User: I want to learn what makes a binder better against a ferredoxin from Acidobacteriota, one of the small iron-sulfur proteins that carry electrons. These are the two chains I'm starting from.

Target sequence: MPNPLKKASRNAPGKYYVDRTLCTMCQVCVSMGEGYFEIDWDEETAYVTSQPDGKFGEMAVREAMLSCPENAIGDDGDKVEQKRRELDE

Starting binder sequence: SHRRRVRKAKKKVNDKFDKLFKKFKKKIRKAKMTGDEEEVRRELIREFEELLEELIREVEENPELSEDDKQEVIKLIRHMHEVNRLVLLKLLNN

The predicted pose of the binder on its target:
Amino acid sequence: MPNPLKKASRNAPGKYYVDRTLCTMCQVCVSMGEGYFEIDWDEETAYVTSQPDGKFGEMAVREAMLSCPENAIGDDGDKVEQKRRELDE
Amino acid sequence: SHRRRVRKAKKKVNDKFDKLFKKFKKKIRKAKMTGDEEEVRRELIREFEELLEELIREVEENPELSEDDKQEVIKLIRHMHEVNRLVLLKLLNN
């Protein structure tokens, strides 16, 4: 399961993210994602470039998420603050 | 620097796989409407194999890369080849 506390450093803030510890740089999400994913060659992980803002973008990101062989893409990035509190306690 | 040259080589590899993946994503969608799935499957396997061989040769012949850098880029080429091909075949077969 992807962990929002491990998201790629360049990941745009918001719902969707790439867990940098799971990504293997296969580039499938880049090809499927209609511009919403790119690879950070320094950190060696894919990341979300901007959060989708409409039905087309949501579908593209979700198709990329479902096609990721490592299940590295999560959709619970908006809950980072709640997740942090749970781990700290 | 060696890191800059490695990143440039990896980015070129990524761009080539991205282009071929998108080509076959379109062909798969069309083949499902026309019933040409078997023809597209053979073409996909052939073209991904050709791309693998082309990219490995280009890296092996690149005088700007050390042997360690060549192996690092070739490892990525093989990984992208395996995963991209399998994902597209899964899409084709539903």

How does this binder sit on the target?

Expert: It is a 94-residue helical minibinder that uses its first and third helices; the second makes no steady contact. One thing to keep in mind throughout: the structures and the effects on binding all come from a structure prediction model, and none has been measured.

In the first helix, the binder's Arg7, Lys10 and Lys11 lie against the target's Trp41, with Arg7 also forming a salt bridge to Asp42 and Lys10 one to Glu44. Asn14 touches Gln27 and Trp41, and Phe17 rests on Gln27. Asp18 hydrogen-bonds to Ser31, Phe21 sits among Val28, Ser31 and Met32, Lys22 covers Ser31, and Lys25 reaches Met32.

In the third helix, His79 contacts Thr24 and Cys26 and hydrogen-bonds to Thr24. Met80 covers Cys26 and Gln27, Val83 meets Cys26 and Pro69, and Val87 meets Val28. Asn84 hydrogen-bonds to the backbone of Cys26 and to Gln27. One blemish is Glu72, which sits near the target's Glu44, a like charge. This is the working design until a candidate beats it.

User: Does the Asn84Lys variant lose affinity for the target?

Expert: Yes, a large loss is predicted. Asn84, on the third helix, starts with two hydrogen bonds, one to the backbone of Cys26 and one to Gln27. With Lys84 the model doesn't settle on a placement against the target, so neither bond can be counted on. A likely reason is that lysine's longer, charged chain is a poor stand-in for a compact, neutral amide. Asn84 stays.

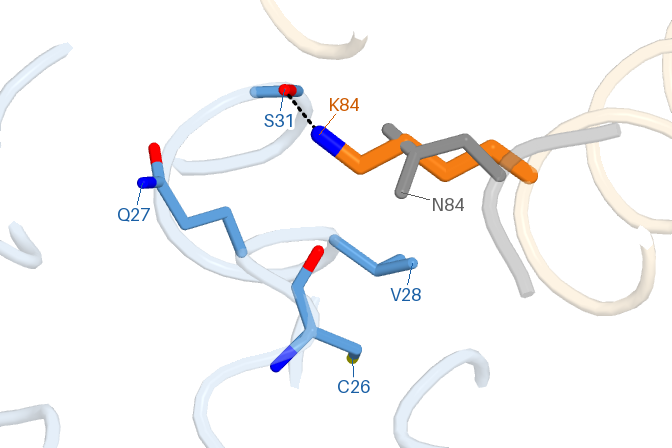
Close-up of Asn84Lys with the target's Cys26, Gln27, Val28 and Ser31; the old side chain is gray, the new one orange and the target's residues blue. Only one of the repeated predictions is pictured each time, with dashes for its possible hydrogen bonds; a bond that most other predictions lack is treated as absent in the text.

User: Could Lys25Val weaken the interaction with the target?

Expert: Yes, the model expects it to be weaker. Lys25, near the end of the first helix's contact stretch, lies against the target's Met32. Val25 has no lasting contact with the target, probably because it is too short to reach. Elsewhere, Phe17 leaves Gln27 and Asn84 loses its bond to that residue, while the backbone of Asn14 gains one to it. The working design keeps Lys25.

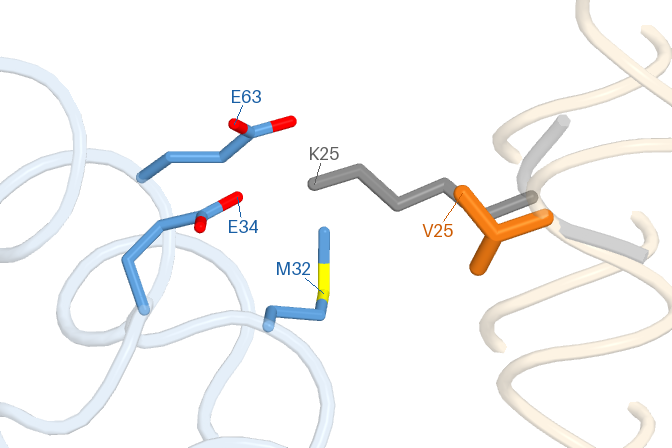
Close-up of Lys25Val with the target's Met32, Glu34 and Glu63.

User: Is the Phe17Asn variant a stronger or weaker binder than the working design?

Expert: Weaker, by prediction. Phe17 is on the first helix, its ring resting on the target's Gln27. Asn17 only grazes that residue, plausibly because it is smaller and offers less surface. Asn84 also loses its hydrogen bond to Gln27, though the backbone of Asn14 picks one up. Phe17 is retained.

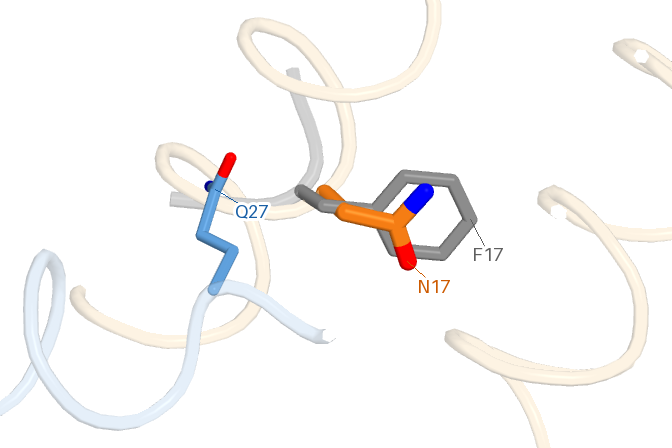
Close-up of Phe17Asn with the target's Gln27.

User: I need a binder at least as good as the working design. Does the Phe21Tyr variant clear that bar?

Expert: No, it is predicted to fall far short. Phe21 sits mid-interface on the first helix, against the target's Val28, Ser31 and Met32. Tyrosine keeps the ring and adds only a hydroxyl, yet the model finds no reliable placement for it. The inference is that the extra polar group is unwelcome beside Val28 and Met32. The working design is unchanged.

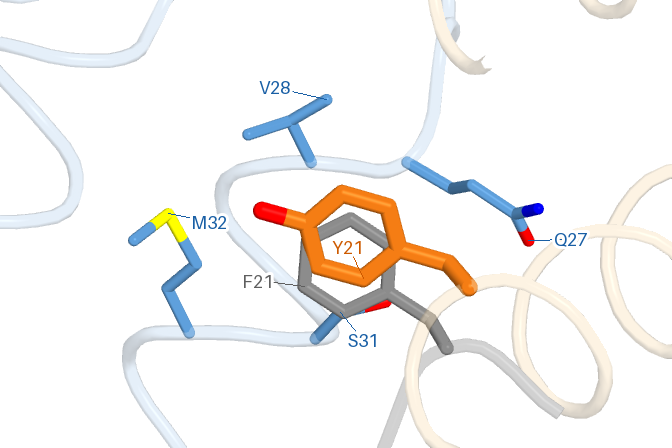
Close-up of Phe21Tyr with the target's Gln27, Val28, Ser31 and Met32.

User: Does the Lys22Glu variant lose affinity for the target?

Expert: Yes, and the predicted loss is large. Lys22, next to Phe21 on the first helix, covers the target's Ser31; Glu22 hardly meets it. Two hydrogen bonds appear nearby, from Asn14 to Gln27 and from Lys25 to the backbone of Ser31, but they don't rescue the candidate. Charge may be the issue: this face of the target carries several acidic residues, and the substitution trades a positive side chain for a negative one. Lys22 stays.

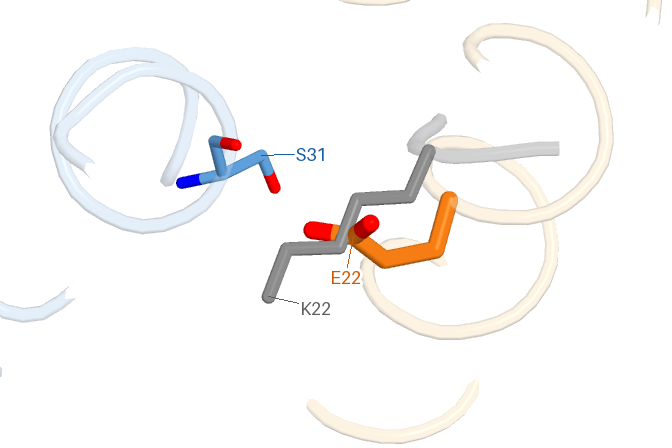
Close-up of Lys22Glu with the target's Ser31.

User: Could Met80Pro weaken the interaction with the target?

Expert: Yes, it likely weakens it a great deal. Met80, on the third helix, covers the target's Cys26 and Gln27. For Pro80 the model offers no dependable placement. Proline generally disrupts a helix when placed within one, so the damage may extend beyond one lost side chain. The candidate is dropped.

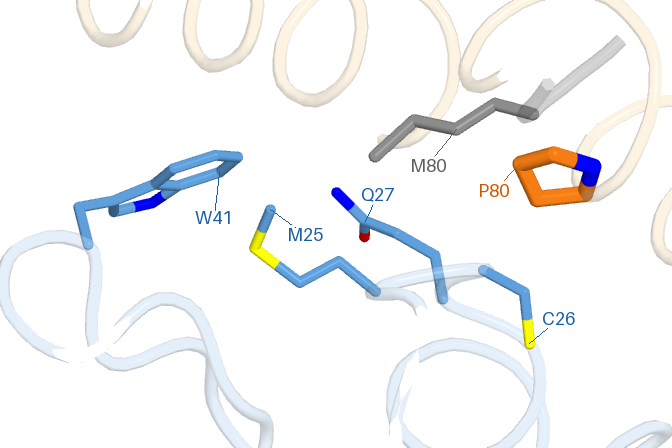
Close-up of Met80Pro with the target's Met25, Cys26, Gln27 and Trp41.

User: Is the Val87Pro variant a stronger or weaker binder than the working design?

Expert: Much weaker, according to the model. Val87 lies further along the third helix, against the target's Val28, and Pro87 still touches that residue. The losses are on the first helix: Phe17 leaves Gln27, Phe21 leaves Val28 and Lys22 leaves Ser31, while the backbone of Asn14 gains a hydrogen bond to Gln27. A disturbed helix would be consistent with local contact surviving while distant contacts fail. Val87 remains.

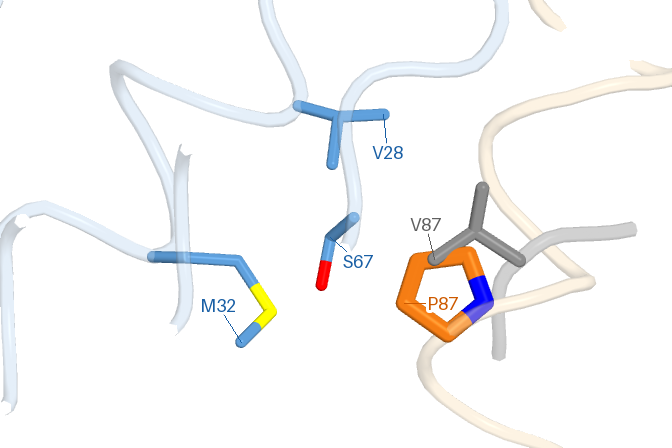
Close-up of Val87Pro with the target's Val28, Met32 and Ser67.

User: I need a binder at least as good as the working design. Does the Met80Phe variant clear that bar?

Expert: No, it is predicted to fall short. Phe80 covers the target's Cys26 and Gln27 just as Met80 does, so the local contacts don't explain the drop. What changes is across the interface, where Asn14 and Phe17 both lose their contact with Gln27. Perhaps the rigid ring crowds its surroundings more than flexible methionine does. Met80 is kept.

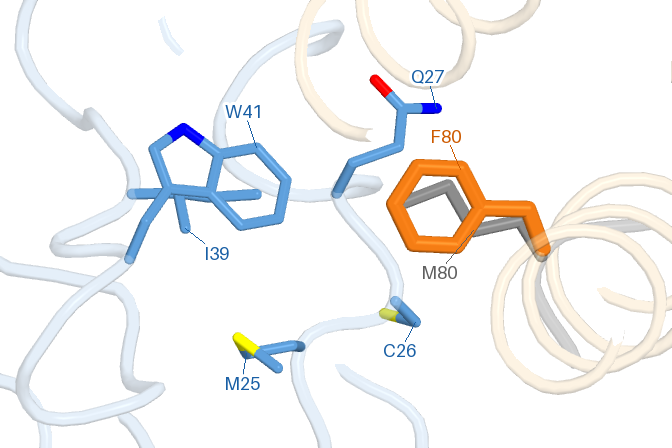
Close-up of Met80Phe with the target's Met25, Cys26, Gln27, Ile39 and Trp41.

User: Does the His79Asp variant lose affinity for the target?

Expert: Yes, a large loss is predicted. His79, on the third helix, hydrogen-bonds to the target's Thr24 and lies against both Thr24 and Cys26. Asp79 holds on to nothing there, and Phe17 also leaves Gln27. Aspartate is smaller and lacks the aromatic ring, which probably costs it the contact surface. The working design stays as it was.

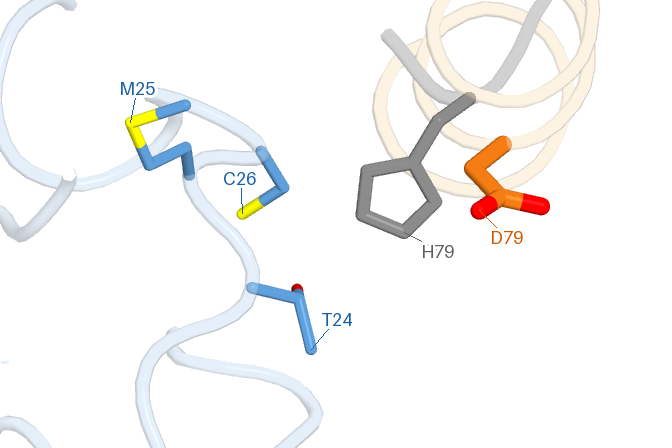
Close-up of His79Asp with the target's Thr24, Met25 and Cys26.

User: Could Lys25Arg weaken the interaction with the target?

Expert: Unlikely; the model expects it to strengthen it. Lys25 lies against the target's Met32. Arg25 keeps that contact and adds a salt bridge to the target's Glu63. The likely reason is that new pairing of opposite charges, gained without giving up Met32. This substitution is carried forward, so the working design now has Arg25.

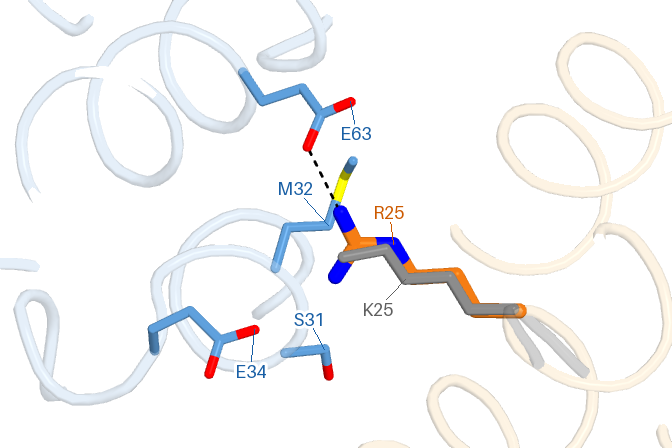
Close-up of Lys25Arg with the target's Ser31, Met32, Glu34 and Glu63.

User: Is the Asn84Gln variant a stronger or weaker binder than the working design?

Expert: Neither; it is predicted to be about on par. Gln84 keeps the hydrogen bond to the backbone of Cys26 but gives up the one to Gln27. Asn14 takes over there, bonding to Gln27 through both its backbone and its side chain, while Phe17 loses its contact with the same residue. Glutamine carries the same amide group as asparagine on a slightly longer chain, which may be why it is tolerated. With no gain to show, it isn't adopted, and Asn84 stays.

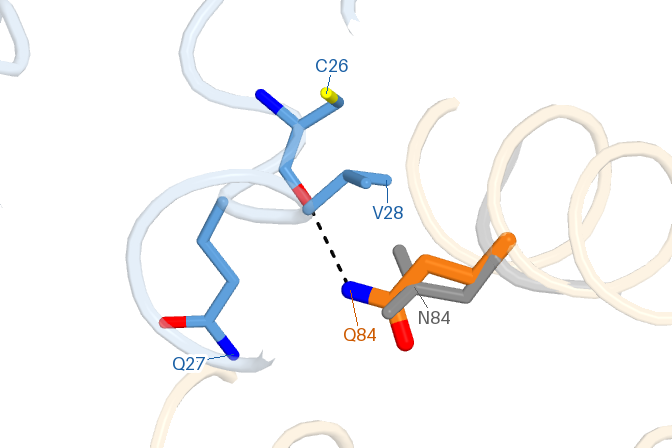
Close-up of Asn84Gln with the target's Cys26, Gln27 and Val28.

User: I need a binder at least as good as the working design. Does the Ile45Asp variant clear that bar?

Expert: No, the prediction puts it below. Residue 45 is on the second helix and has no steady contact with the target either before or after, so no direct contact explains the result. Two indirect losses appear: Phe17 leaves Gln27, and His79 leaves Cys26. One possibility is that a charge in place of a greasy side chain disturbs the binder's own packing. Ile45 is kept.

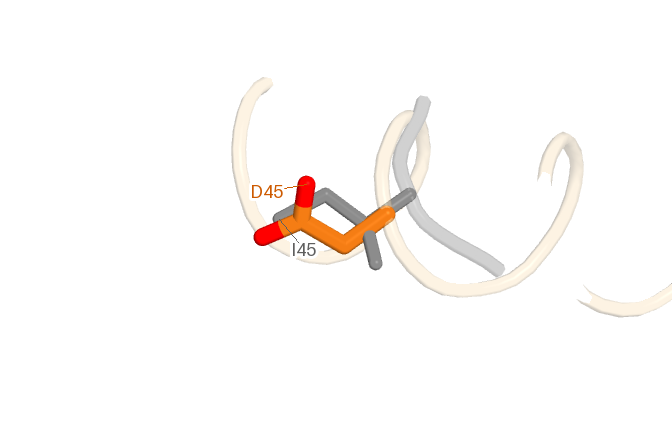
Close-up of Ile45Asp, where no target residue is close enough to be drawn.

User: Does the Asn84Leu variant lose affinity for the target?

Expert: Yes, by a wide margin in the prediction. Asn84 provides hydrogen bonds to the backbone of Cys26 and to Gln27, and the model finds no trustworthy placement for Leu84. Leucine is close to asparagine in size, but its side chain cannot hydrogen-bond, which is the probable cost. The working design keeps Asn84.

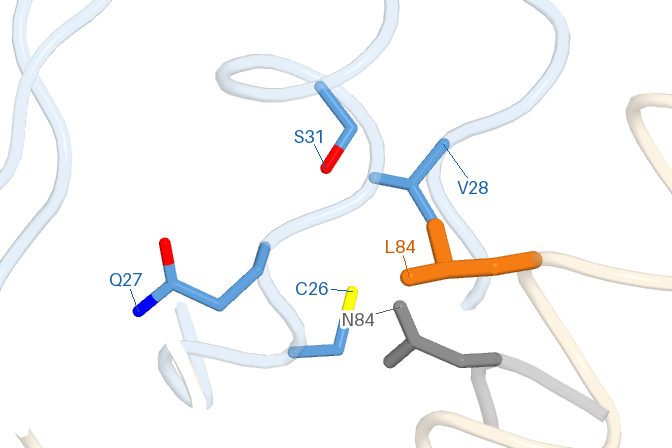
Close-up of Asn84Leu with the target's Cys26, Gln27, Val28 and Ser31.

User: Could Phe21Ser weaken the interaction with the target?

Expert: Yes, it likely weakens it severely. Phe21 fills the space beside the target's Val28, Ser31 and Met32, and Ser21 is given no confident position there. Serine is small and polar, so it presumably cannot replace the ring's greasy surface. Phe21 stays.

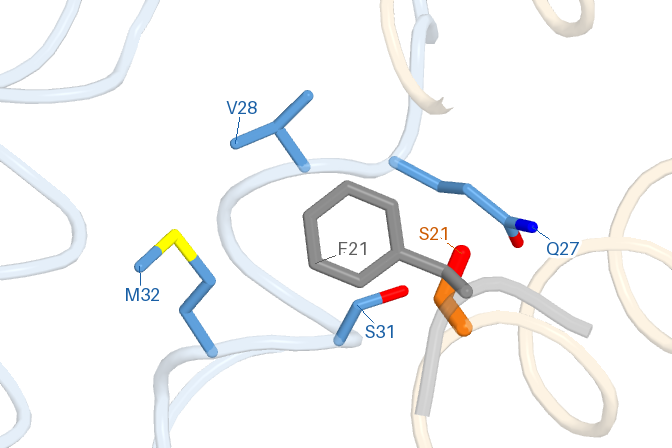
Close-up of Phe21Ser with the target's Gln27, Val28, Ser31 and Met32.

User: Is the Asn84Thr variant a stronger or weaker binder than the working design?

Expert: Much weaker, by prediction. Thr84 makes only slight contact with the target's Cys26 and Val28, and both of Asn84's hydrogen bonds are gone. Threonine can hydrogen-bond, but it is shorter in reach and has no amide, which may be why it doesn't fill the role. The substitution is not taken up.

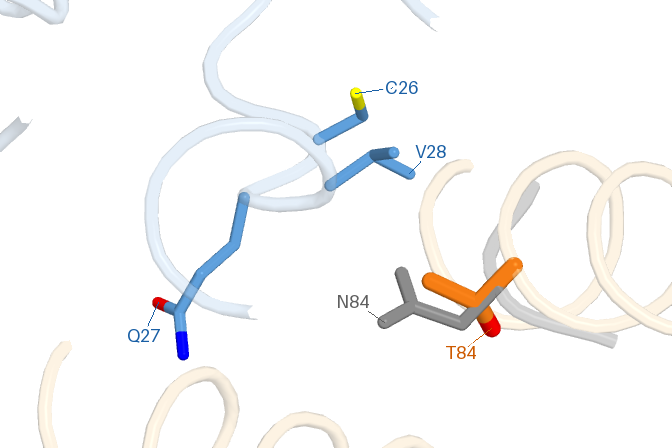
Close-up of Asn84Thr with the target's Cys26, Gln27 and Val28.

User: I need a binder at least as good as the working design. Does the Asn14Ala variant clear that bar?

Expert: Yes, and it is predicted to surpass it. Asn14, on the first helix, touches the target's Gln27 and Trp41. Ala14 keeps only Trp41, and Phe17 also leaves Gln27. Fewer contacts don't explain a gain. A tentative reading is that a small, nonpolar side chain suits the space beside Trp41 better than a polar one. The working design now carries Ala14 together with Arg25.

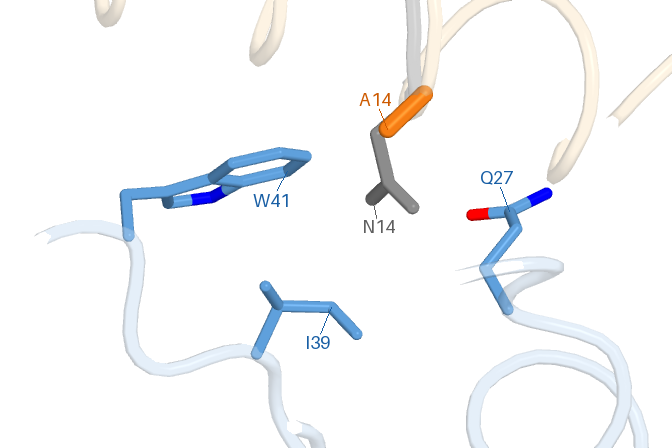
Close-up of Asn14Ala with the target's Gln27, Ile39 and Trp41.

User: Does the Ala14Tyr variant lose affinity for the target?

Expert: Yes, a large loss is predicted, even though the new side chain touches more. Tyr14 meets the target's Met25, Gln27, Ile39 and Trp41 and hydrogen-bonds to the backbone of Met25. Meanwhile His79 loses its contact with Cys26. Tyrosine is far bulkier than alanine, so it may gain its own contacts by forcing neighbours out of place. Ala14 stays.

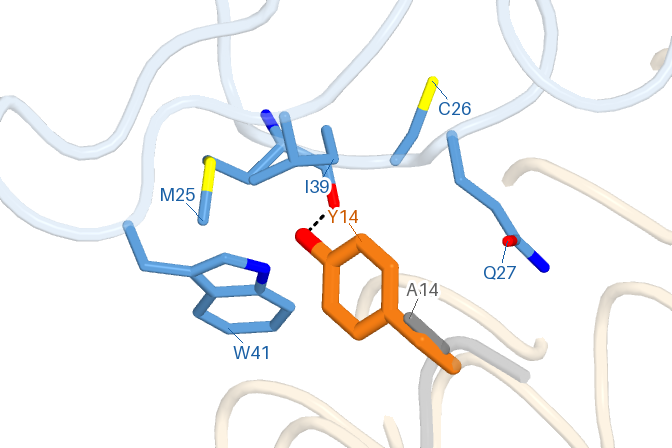
Close-up of Ala14Tyr with the target's Met25, Cys26, Gln27, Ile39 and Trp41.

User: Could Leu91Met weaken the interaction with the target?

Expert: Unlikely; it should stay similar. Leu91, towards the end of the third helix, only brushes the target's Met32, whereas Met91 rests firmly on it. That added contact brings no predicted benefit, and the contacts don't say why. Leu91 is kept.

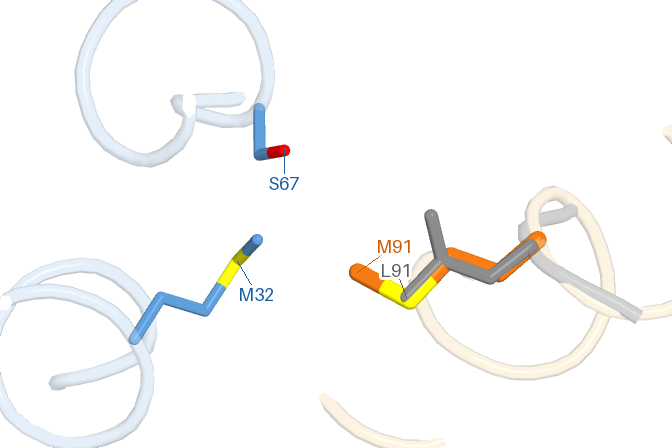
Close-up of Leu91Met with the target's Met32 and Ser67.

User: Is the Met80Phe variant a stronger or weaker binder than the working design, now that Arg25 and Ala14 are in place?

Expert: Neither; it is predicted to be about level. Phe80 again covers the target's Cys26 and Gln27, while His79 loses its contacts with Thr24 and Cys26. The same substitution scored as a loss in the starting design, so its effect depends on the surroundings. Both Arg25 and Ala14 differ between the two settings, so neither can be singled out. Met80 remains.

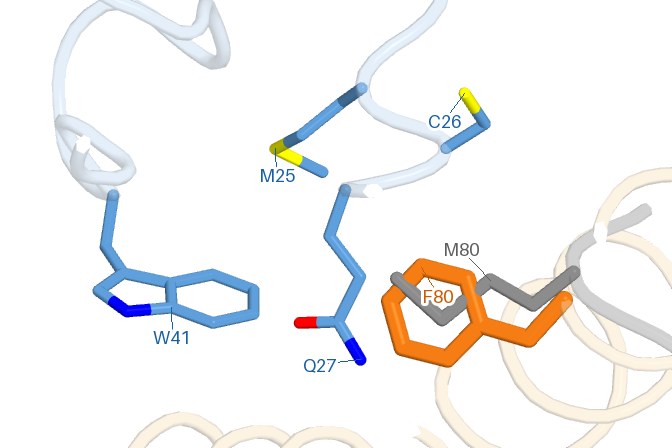
Close-up of Met80Phe with the target's Met25, Cys26, Gln27 and Trp41.

User: Which design comes out best, then?

Expert: The one carrying Lys25Arg/Asn14Ala, which is predicted to be far better than the starting design.

Best binder sequence: SHRRRVRKAKKKVADKFDKLFKKFRKKIRKAKMTGDEEEVRRELIREFEELLEELIREVEENPELSEDDKQEVIKLIRHMHEVNRLVLLKLLNN

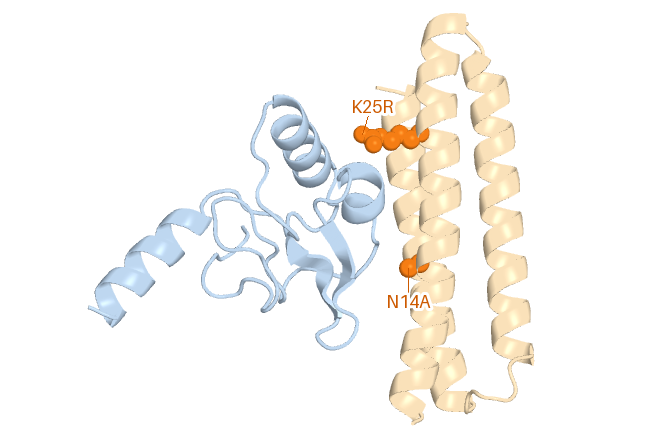
The whole final complex, with the target in pale blue, the binder in pale orange and the side chains that differ from the start as orange spheres.

User: What does this target want from a binder?

Expert: The predictions favor two helices with distinct jobs. On the first, keep a phenylalanine at 21 for Val28, Ser31 and Met32; both a hydroxylated ring and a small polar side chain are predicted to fail there. Favor a long, positive side chain at 25, ideally arginine, which reaches Met32 and pairs with Glu63. Keep 22 positive rather than negative. At 14, choose something small beside Trp41: alanine is favored over asparagine, and tyrosine costs a lot despite its extra contacts. Arg7 and Lys10 pair with Asp42 and Glu44, which looks sensible, though no substitution tests them.

On the third helix, position 84 favors an amide that hydrogen-bonds to the backbone of Cys26. Asparagine and glutamine do this; lysine, leucine and threonine are all predicted to be poor. His79 is worth keeping for Thr24 and Cys26, with aspartate a bad exchange. At 80, methionine is the safe choice and phenylalanine depends on context. Avoid proline at 80 and 87.

Two cautions remain. Phe17 is preferred over asparagine, yet its contact with Gln27 is absent from the best design, so that contact alone can't explain its value. And counting contacts misleads: Ala14 gains with fewer, Tyr14 loses with more, and Ile45Asp is predicted to hurt without touching the target at all.